# Reshaping a minibinder against SCO1/SenC

Target, the electron transporter SCO1/SenC from Alsobacter metallidurans: MLLLVSSGNPPQLQARAKLDPSFEAIDQNGRRVTERTFQGKPSAWFFGFTHCPDVCPTTLQQLTTSLDQLGEDAKKLTVVFVTVDPERDTPAILKEYMESFHPSIVALSPSAKDLNAIVKGFAAYYAKVPQTEGYTMEHSSLVILRAADGTFAGTIDQHEQAETARAKLQRLGRG

Starting binder, 63 residues: MSIVEEAVIKLLRLAEQGIGQSQYLILMDIEIERGKKFSKEDLDEIDRRLKKKGVKFDKGFYQ

Predicted starting complex, target first:
């Protein structure tokens, strides 16, 4: 290729880019999972942490409501919560936290290395923010939708109307 | 609401949050939901409106 190509815009996420980063993590039940666990079935991914005061529990409750409304269609996709704070959010802590939300939601506690791979692969974001005592986490607020073949299938943001969010998840599962 | 107007509203909201999320994900979601692509004219207008608000538009979507 010529220098003109090398001087073009930076690489971009293609509409058909695969959301299949290689990773290993432990779910809230102590089970080891990898990217292969989610292949072949659509999934919805949300990045948060248990010390998040509002956005995370609000988003997880909205996802719970949507999954309840989907009825049997809820079985056609997997909703995944990935902690960006695995230092504090052990599998046992996640199990307790997830008791308030839909029982089918899978919560993952990856190592720092695997967290970075997942976050990069889903074009998500997180940062540790120091405080006077301890820290908090900044993180992506989008629910990222992954089709069964691994391609990007849309997002649900915190301002999404409930019916639109439900419809997106239903369409994702039917795929 | 036009596809350009929706994009500008969502990208300005993203910038206000200070969250390092990809503008691409938001634009691709809009295209999926509307069943149509942003034209070059649409992207130029989004860039122009974001510039007026001091928000940098990721030019990767021009490809």
């Amino acid at each position: 290729m010529l220098l003109l190509v090398s001087s073009g815009n930076p690489p971009q996420l293609q509409a058909r880019a695969k959301l299949d980063p290689s990773f290993e993590a432990i779910d809230q039940n102590g089970r080891r999972v990898t990217e292969r666990t989610f292949q072949g079935k659509p999934s919805a991914w949300f990045f948060g942490f248990t010390h998040c005061p509002d956005v995370c529990p609000t988003t997880l409750q909205q996802l719970t409501t949507s999954l309840d409304q989907l009825g049997e269609d809820a079985k056609k996709l997997t909703v995944v919560f990935v902690t960006v704070d695995p230092e504090r959010d052990t599998p046992a802590i996640l199990k307790e936290y997830m008791e308030s939300f839909h029982p089918s939601i899978v919560a993952l506690s990856p190592s720092a290395k695997d967290l970075n791979a997942i976050v990069k692969g889903f074009a998500a974001y997180y940062a540790k923010v120091p405080q006077t005592e301890g820290y908090t986490m900044e993180h992506s607020s989008l629910v990222i939708l992954r089709a069964a073949d691994g391609t990007f299938a849309g997002t649900i943001d915190q301002h999404e109307q409930a019916e639109t969010a439900r419809a997106k998840l239903q369409r994702l599962g039917r795929g | 609401m036009s596809i350009v107007e929706e994009a500008v509203i969502k990208l300005l909201r993203l910038a206000e949050q200070g969250i390092g999320q990809s503008q691409y994900l938001i634009l691709m979601d809009i295209e999926i939901e509307r069943g149509k692509k942003f034209s070059k004219e649409d992207l130029d207008e989004i860039d122009r409106r974001l510039k007026k608000k001091g928000v940098k538009f990721d030019k990767g979507f021009y490809q």

The binder's second helix lay across the target's I144 and F152 and the strand from A153 to T155, with its acidic side chains reaching the target's helical K168 and R171. The first helix and the following loop met target loops around Y125, S140 and H159. All structures and binding changes here were computed, and none was confirmed by measurement. Every change below is in the binder.

## 1. L25R and I26E

L25 rested against the target's A123, I144 and F152, while I26 grazed L142. The mutant showed a large loss of predicted affinity. It could not be placed reliably on the target, probably because this nonpolar patch offers little to compensate for burying charges.

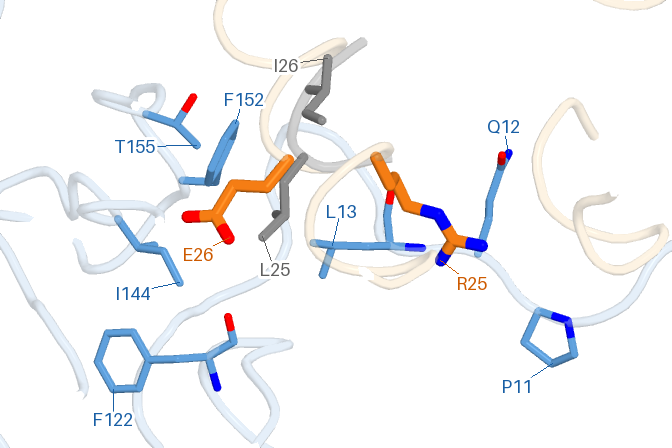
L25R and I26E near target F122, I144 and F152, with old side chains gray, new ones orange and target residues blue. Throughout, dashed lines are the polar contacts of just the one model drawn; the discussion ignores those that don't recur across predictions.

## 2. Y62T and Q63H

Neither terminal residue had a lasting contact with the target. Carrying both changes, the binder was essentially unchanged in predicted binding, so the starting design stayed. The pose shifted, but T62 only brushed the target's Q12 and H63 remained free, suggesting these side chains contributed little.

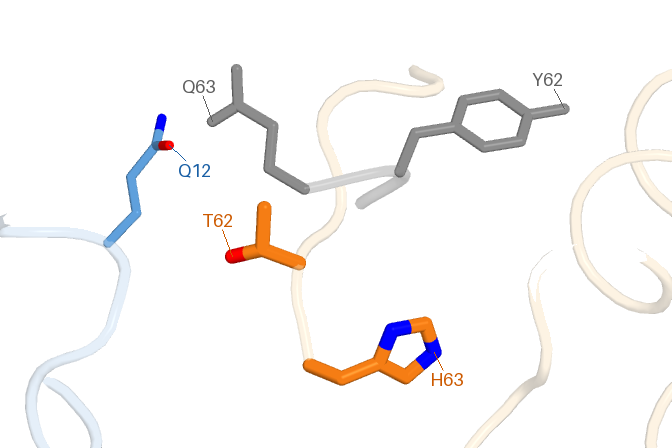
Y62T and Q63H with target Q12.

## 3. Q17D and Y24H

Q17, in the first helix, skimmed the target's S141, Q158 and H159, and Y24, in the second, leaned on Q12. This mutant was predicted to bind more tightly and became the best design so far. In a shifted pose, D17 hydrogen-bonded to Q158 and H159, while H24 lightly touched L13. A short carboxylate plausibly suits those polar loop residues, though the two changes were not separated.

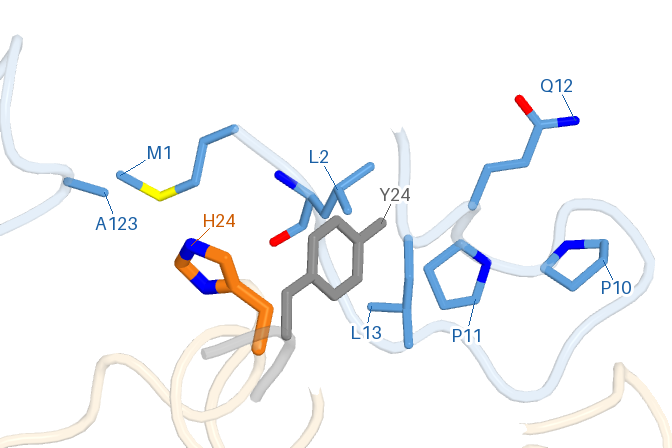
Y24H near target Q12, L13 and A123.

## 4. D17S and D29R

D17 held its new hydrogen bonds. D29, in the second helix, lay against the target's G154 and T155, hydrogen-bonded to the T155 backbone and formed a salt bridge with K168, despite the nearby acidic E160. The prediction classed the pair as strongly affinity-reducing. No reliable pose emerged; serine may have missed D17's partners, and arginine would have faced K168 with a like charge.

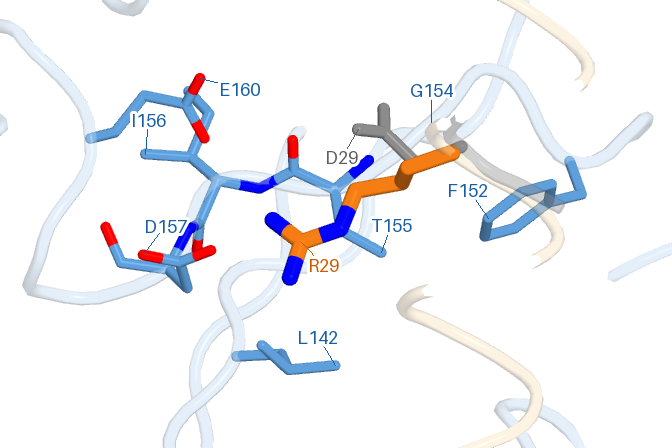
D29R near target G154, T155, D157 and E160.

## 5. I26V and K51E

I26 now sat against the target's L142, whereas K51, in the third helix, was clear of the interface. The mutant was predicted to bind about as well and was not kept. V26 still met L142, E51 found no partner, and a pose shift brought the binder's Y62 against the target's L13. A smaller hydrophobic side chain apparently sufficed at 26.

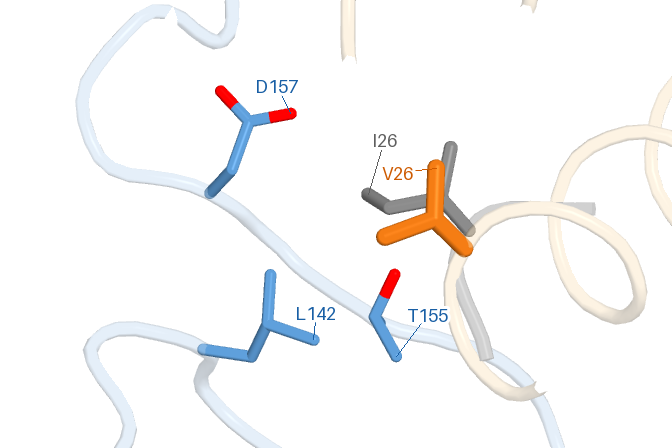
I26V near target L142, T155 and D157.

## 6. D17Y and G20A

D17 bonded to the target's Q158 and H159, and the loop residue G20 lay just within reach of H139, S140 and S141. Predicted affinity fell. As the pose moved, Y17 lay against Q158 and H159 but bonded only to Q158, and A20 lost contact. The missing H159 bond may explain this, though alanine could also have constrained the loop.

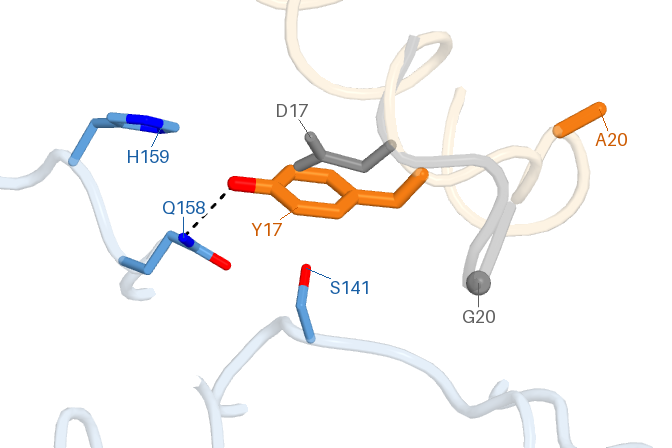
D17Y and G20A near target S141, Q158 and H159.

## 7. D47Y and F57L

Neither D47, in the third helix, nor F57, in the tail, engaged the target consistently. With these changes, modelled binding stayed about level, and neither was retained. The replacements also made no lasting contact despite a pose shift, as expected outside the interface.

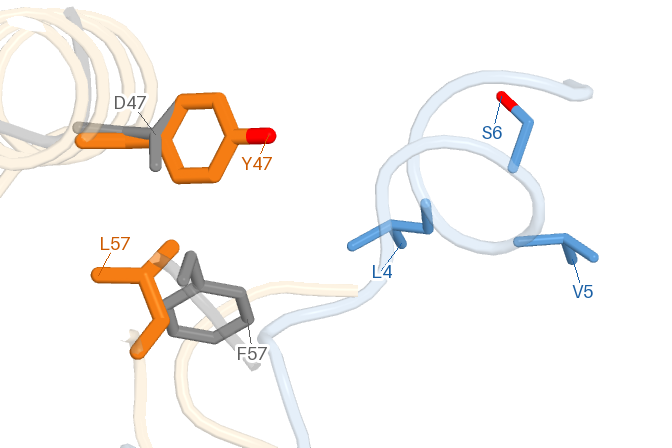
F57L and D47Y with target L4, V5 and S6.

## 8. H24M and D29N

H24 grazed the target's L13, while D29 linked the T155 backbone and K168. This mutant was predicted to bind far less tightly than the best design so far. It had no dependable pose. Asparagine keeps roughly the shape of aspartate without its charge, which points to the K168 salt bridge, although methionine may have contributed.

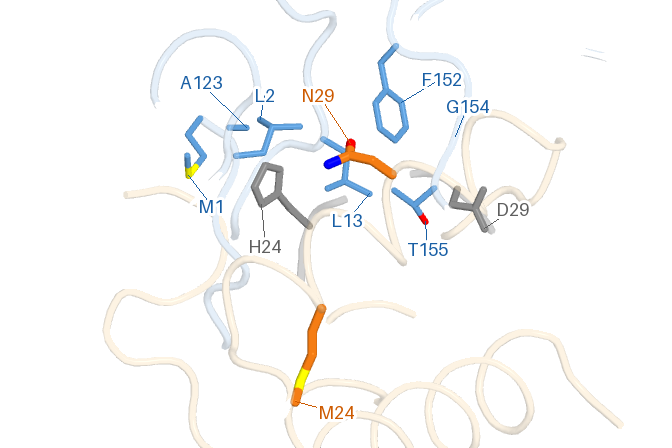
D29N and H24M near target L13, F152, G154 and T155.

## 9. L25F and F57I

L25 nestled among the target's A123, L142, I144 and F152, and F57 had no regular partner. The pair came out as affinity-reducing in the prediction. I57 stayed free, while F25 reached F122 and T155 but left L142 as the pose shifted. The ring may have been too bulky to seat as leucine did.

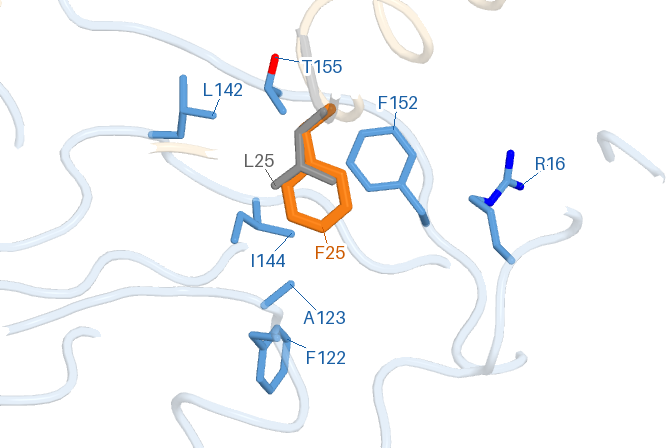
L25F among target F122, A123, L142, I144, F152 and T155.

## 10. D47E and Y62F

D47 was away from the target, and Y62 only brushed its L4. The mutant was expected to bind about as well, leaving the best design so far in place. The pose shifted, but neither new side chain held a contact, so these conservative changes probably had little to disturb.

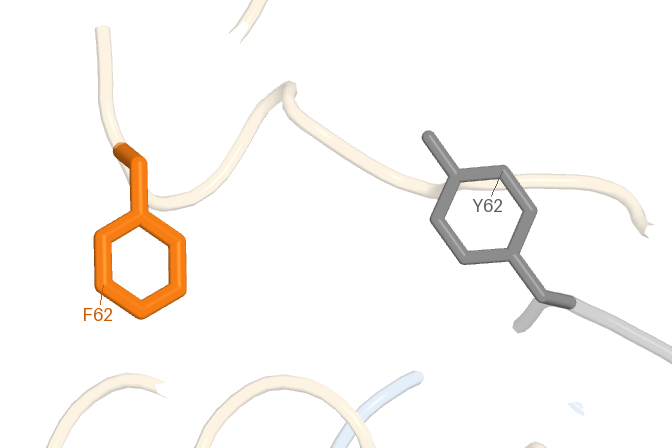
Y62F, with no target residue close enough to draw.

## 11. S22T and L25I

The loop residue S22 lightly touched the target's A123, S140 and L142, beside the patch occupied by L25. Predicted affinity dropped sharply. The complex could not be modelled with confidence. Both replacements branch at the beta carbon, which may have crowded the interface or strained the start of the second helix; being hydrophobic at 25 was seemingly no guarantee of a fit.

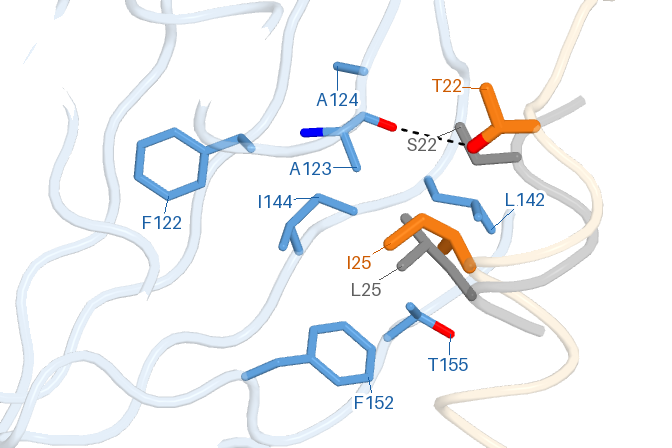
L25I and S22T near target A123, L142, I144 and F152.

## 12. K10R and I19P

K10, in the first helix, had no stable partner, and the loop residue I19 lay against the target's V55 and S141. Carrying this pair, the binder was greatly improved in predicted binding and became the best design so far.

R10 formed salt bridges with the target's D157 and E160, albeit close to K168, and P19 met E138. In the shifted pose, the binder's R13 gained a backbone hydrogen bond to H159, its L14 reached L142, and its D17 bonded to S141. Arginine's broad guanidinium group probably suited the acidic pair, and proline may have stiffened the loop, but their shares are unknown.

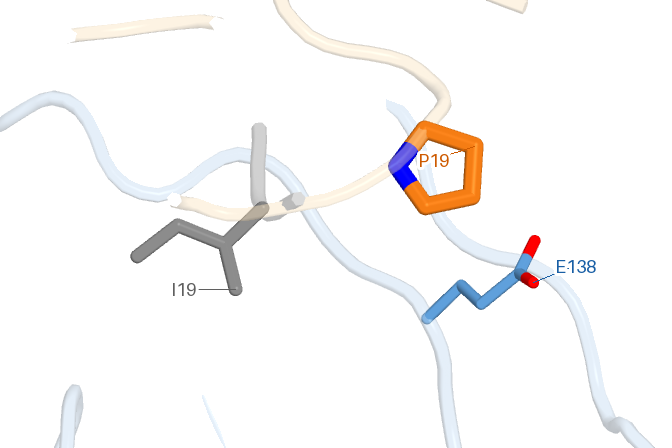
I19P beside target E138.

## 13. D17G and F38Y

D17 now bonded to the target's S141, Q158 and H159, while the loop residue F38 was off the interface. This mutant was predicted to bind less tightly. Neither replacement held a contact, and the shifted binder lost its R10 bridge to E160 and its R13 bond to H159, though S22 and L25 gained contacts with the target's A123. D17 had probably helped position the first helix.

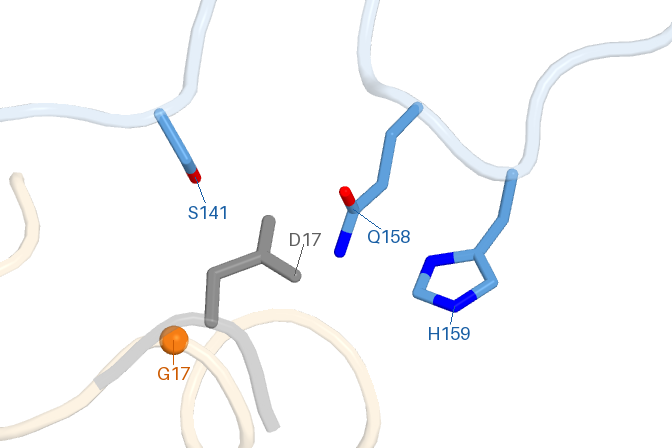
D17G near target S141, Q158 and H159.

## 14. R10E and E31R

R10 bridged the target's D157 and E160, and E31, in the second helix, grazed L13. These reversals were classed as strongly reducing predicted affinity. The pose moved: E10 made no lasting contact, R31 only skimmed the target's Q12, L13 and A15, and the binder's E33 no longer lay against K168. Replacing the salt bridges with an acid facing acids was the likeliest cause.

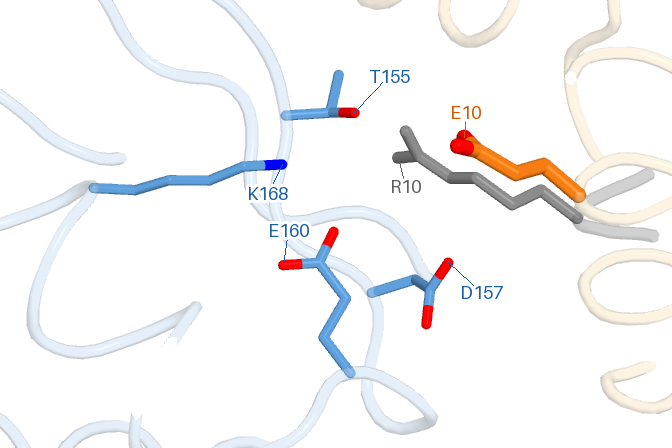
R10E near target T155, D157, E160 and K168.

## 15. R10M and D17E

R10 paired with the target's acidic loop residues, and D17 with S141, Q158 and H159. The mutant bound worse in the prediction. Uncharged M10 merely brushed D157, E17 kept the Q158 hydrogen bond but not the others, and the binder's R13 lost its bond to H159. Both charge at 10 and side-chain length at 17 may have mattered.

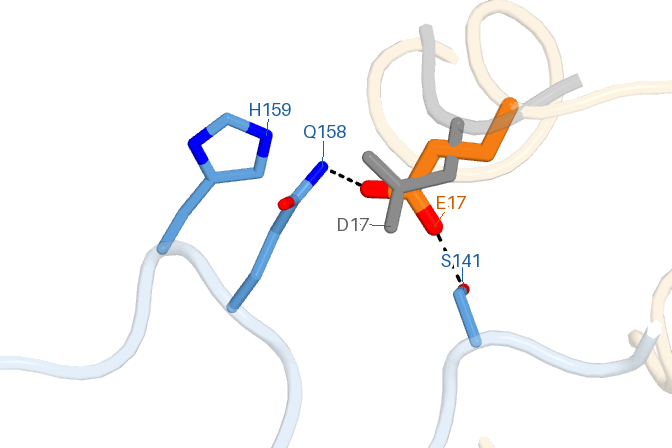
D17E near target S141, Q158 and H159.

## 16. D17R and D29S

D17 tied the first helix to the target's polar loops, and D29 tied the second to T155 and K168. The result was a large loss of predicted affinity. In a shifted pose, R17 touched S141 but bonded only to Q158, and the binder's P19 left E138. S29 still hydrogen-bonded to T155 but had no salt bridge to K168. As with asparagine, a neutral polar group seemed a poor substitute, though R17 may share the blame.

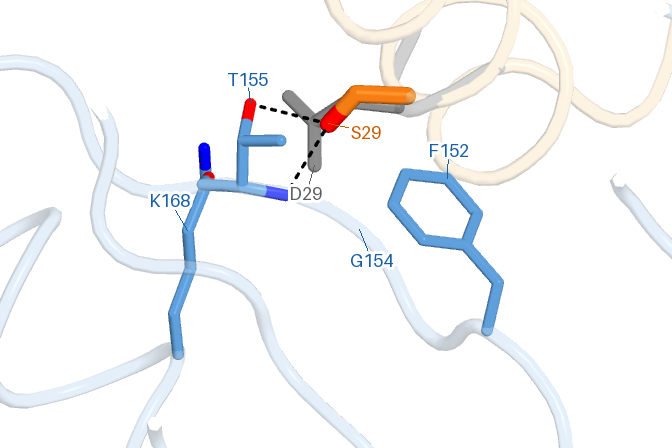
D29S near target F152, G154, T155 and K168.

## The resulting design

The best design overall was mutant 12, carrying K10R, Q17D, I19P and Y24H. It was predicted to bind far better than the start, with a confidently modelled interface.

Final sequence: MSIVEEAVIRLLRLAEDGPGQSQHLILMDIEIERGKKFSKEDLDEIDRRLKKKGVKFDKGFYQ

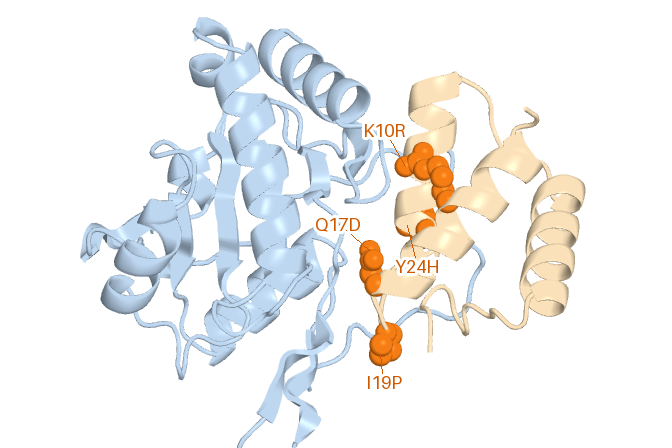
The final complex, with the target pale blue, the binder pale orange and the side chains that differ from the start as orange spheres.

## What this target wants

The predictions favor a nonpolar center framed by matched charges. The binder's L14, L25, I26, M28 and I32 covered the target's L142, I144, F152 and A153. Leucine was preferred at 25, where mutants with arginine, phenylalanine or isoleucine all fared worse, while valine was tolerated at 26.

Around that center, the models favor arginine at binder position 10 for the target's D157 and E160, aspartate at 17 for S141, Q158 and H159, and aspartate at 29 for the T155 backbone and K168. P19 and H24 arrived in successful pairs, with their own contributions unresolved. The binder's R13, Q21 and E33 engaged the target's H159, H139 to S141, and R171 respectively, but were never varied.

The predictions argue against burying charge in the center, removing or reversing the charge at 10 or 29, and lengthening or trimming D17, although each inference rests on paired changes. Changes at 47, 51, 57, 62 and 63 brought no predicted gain.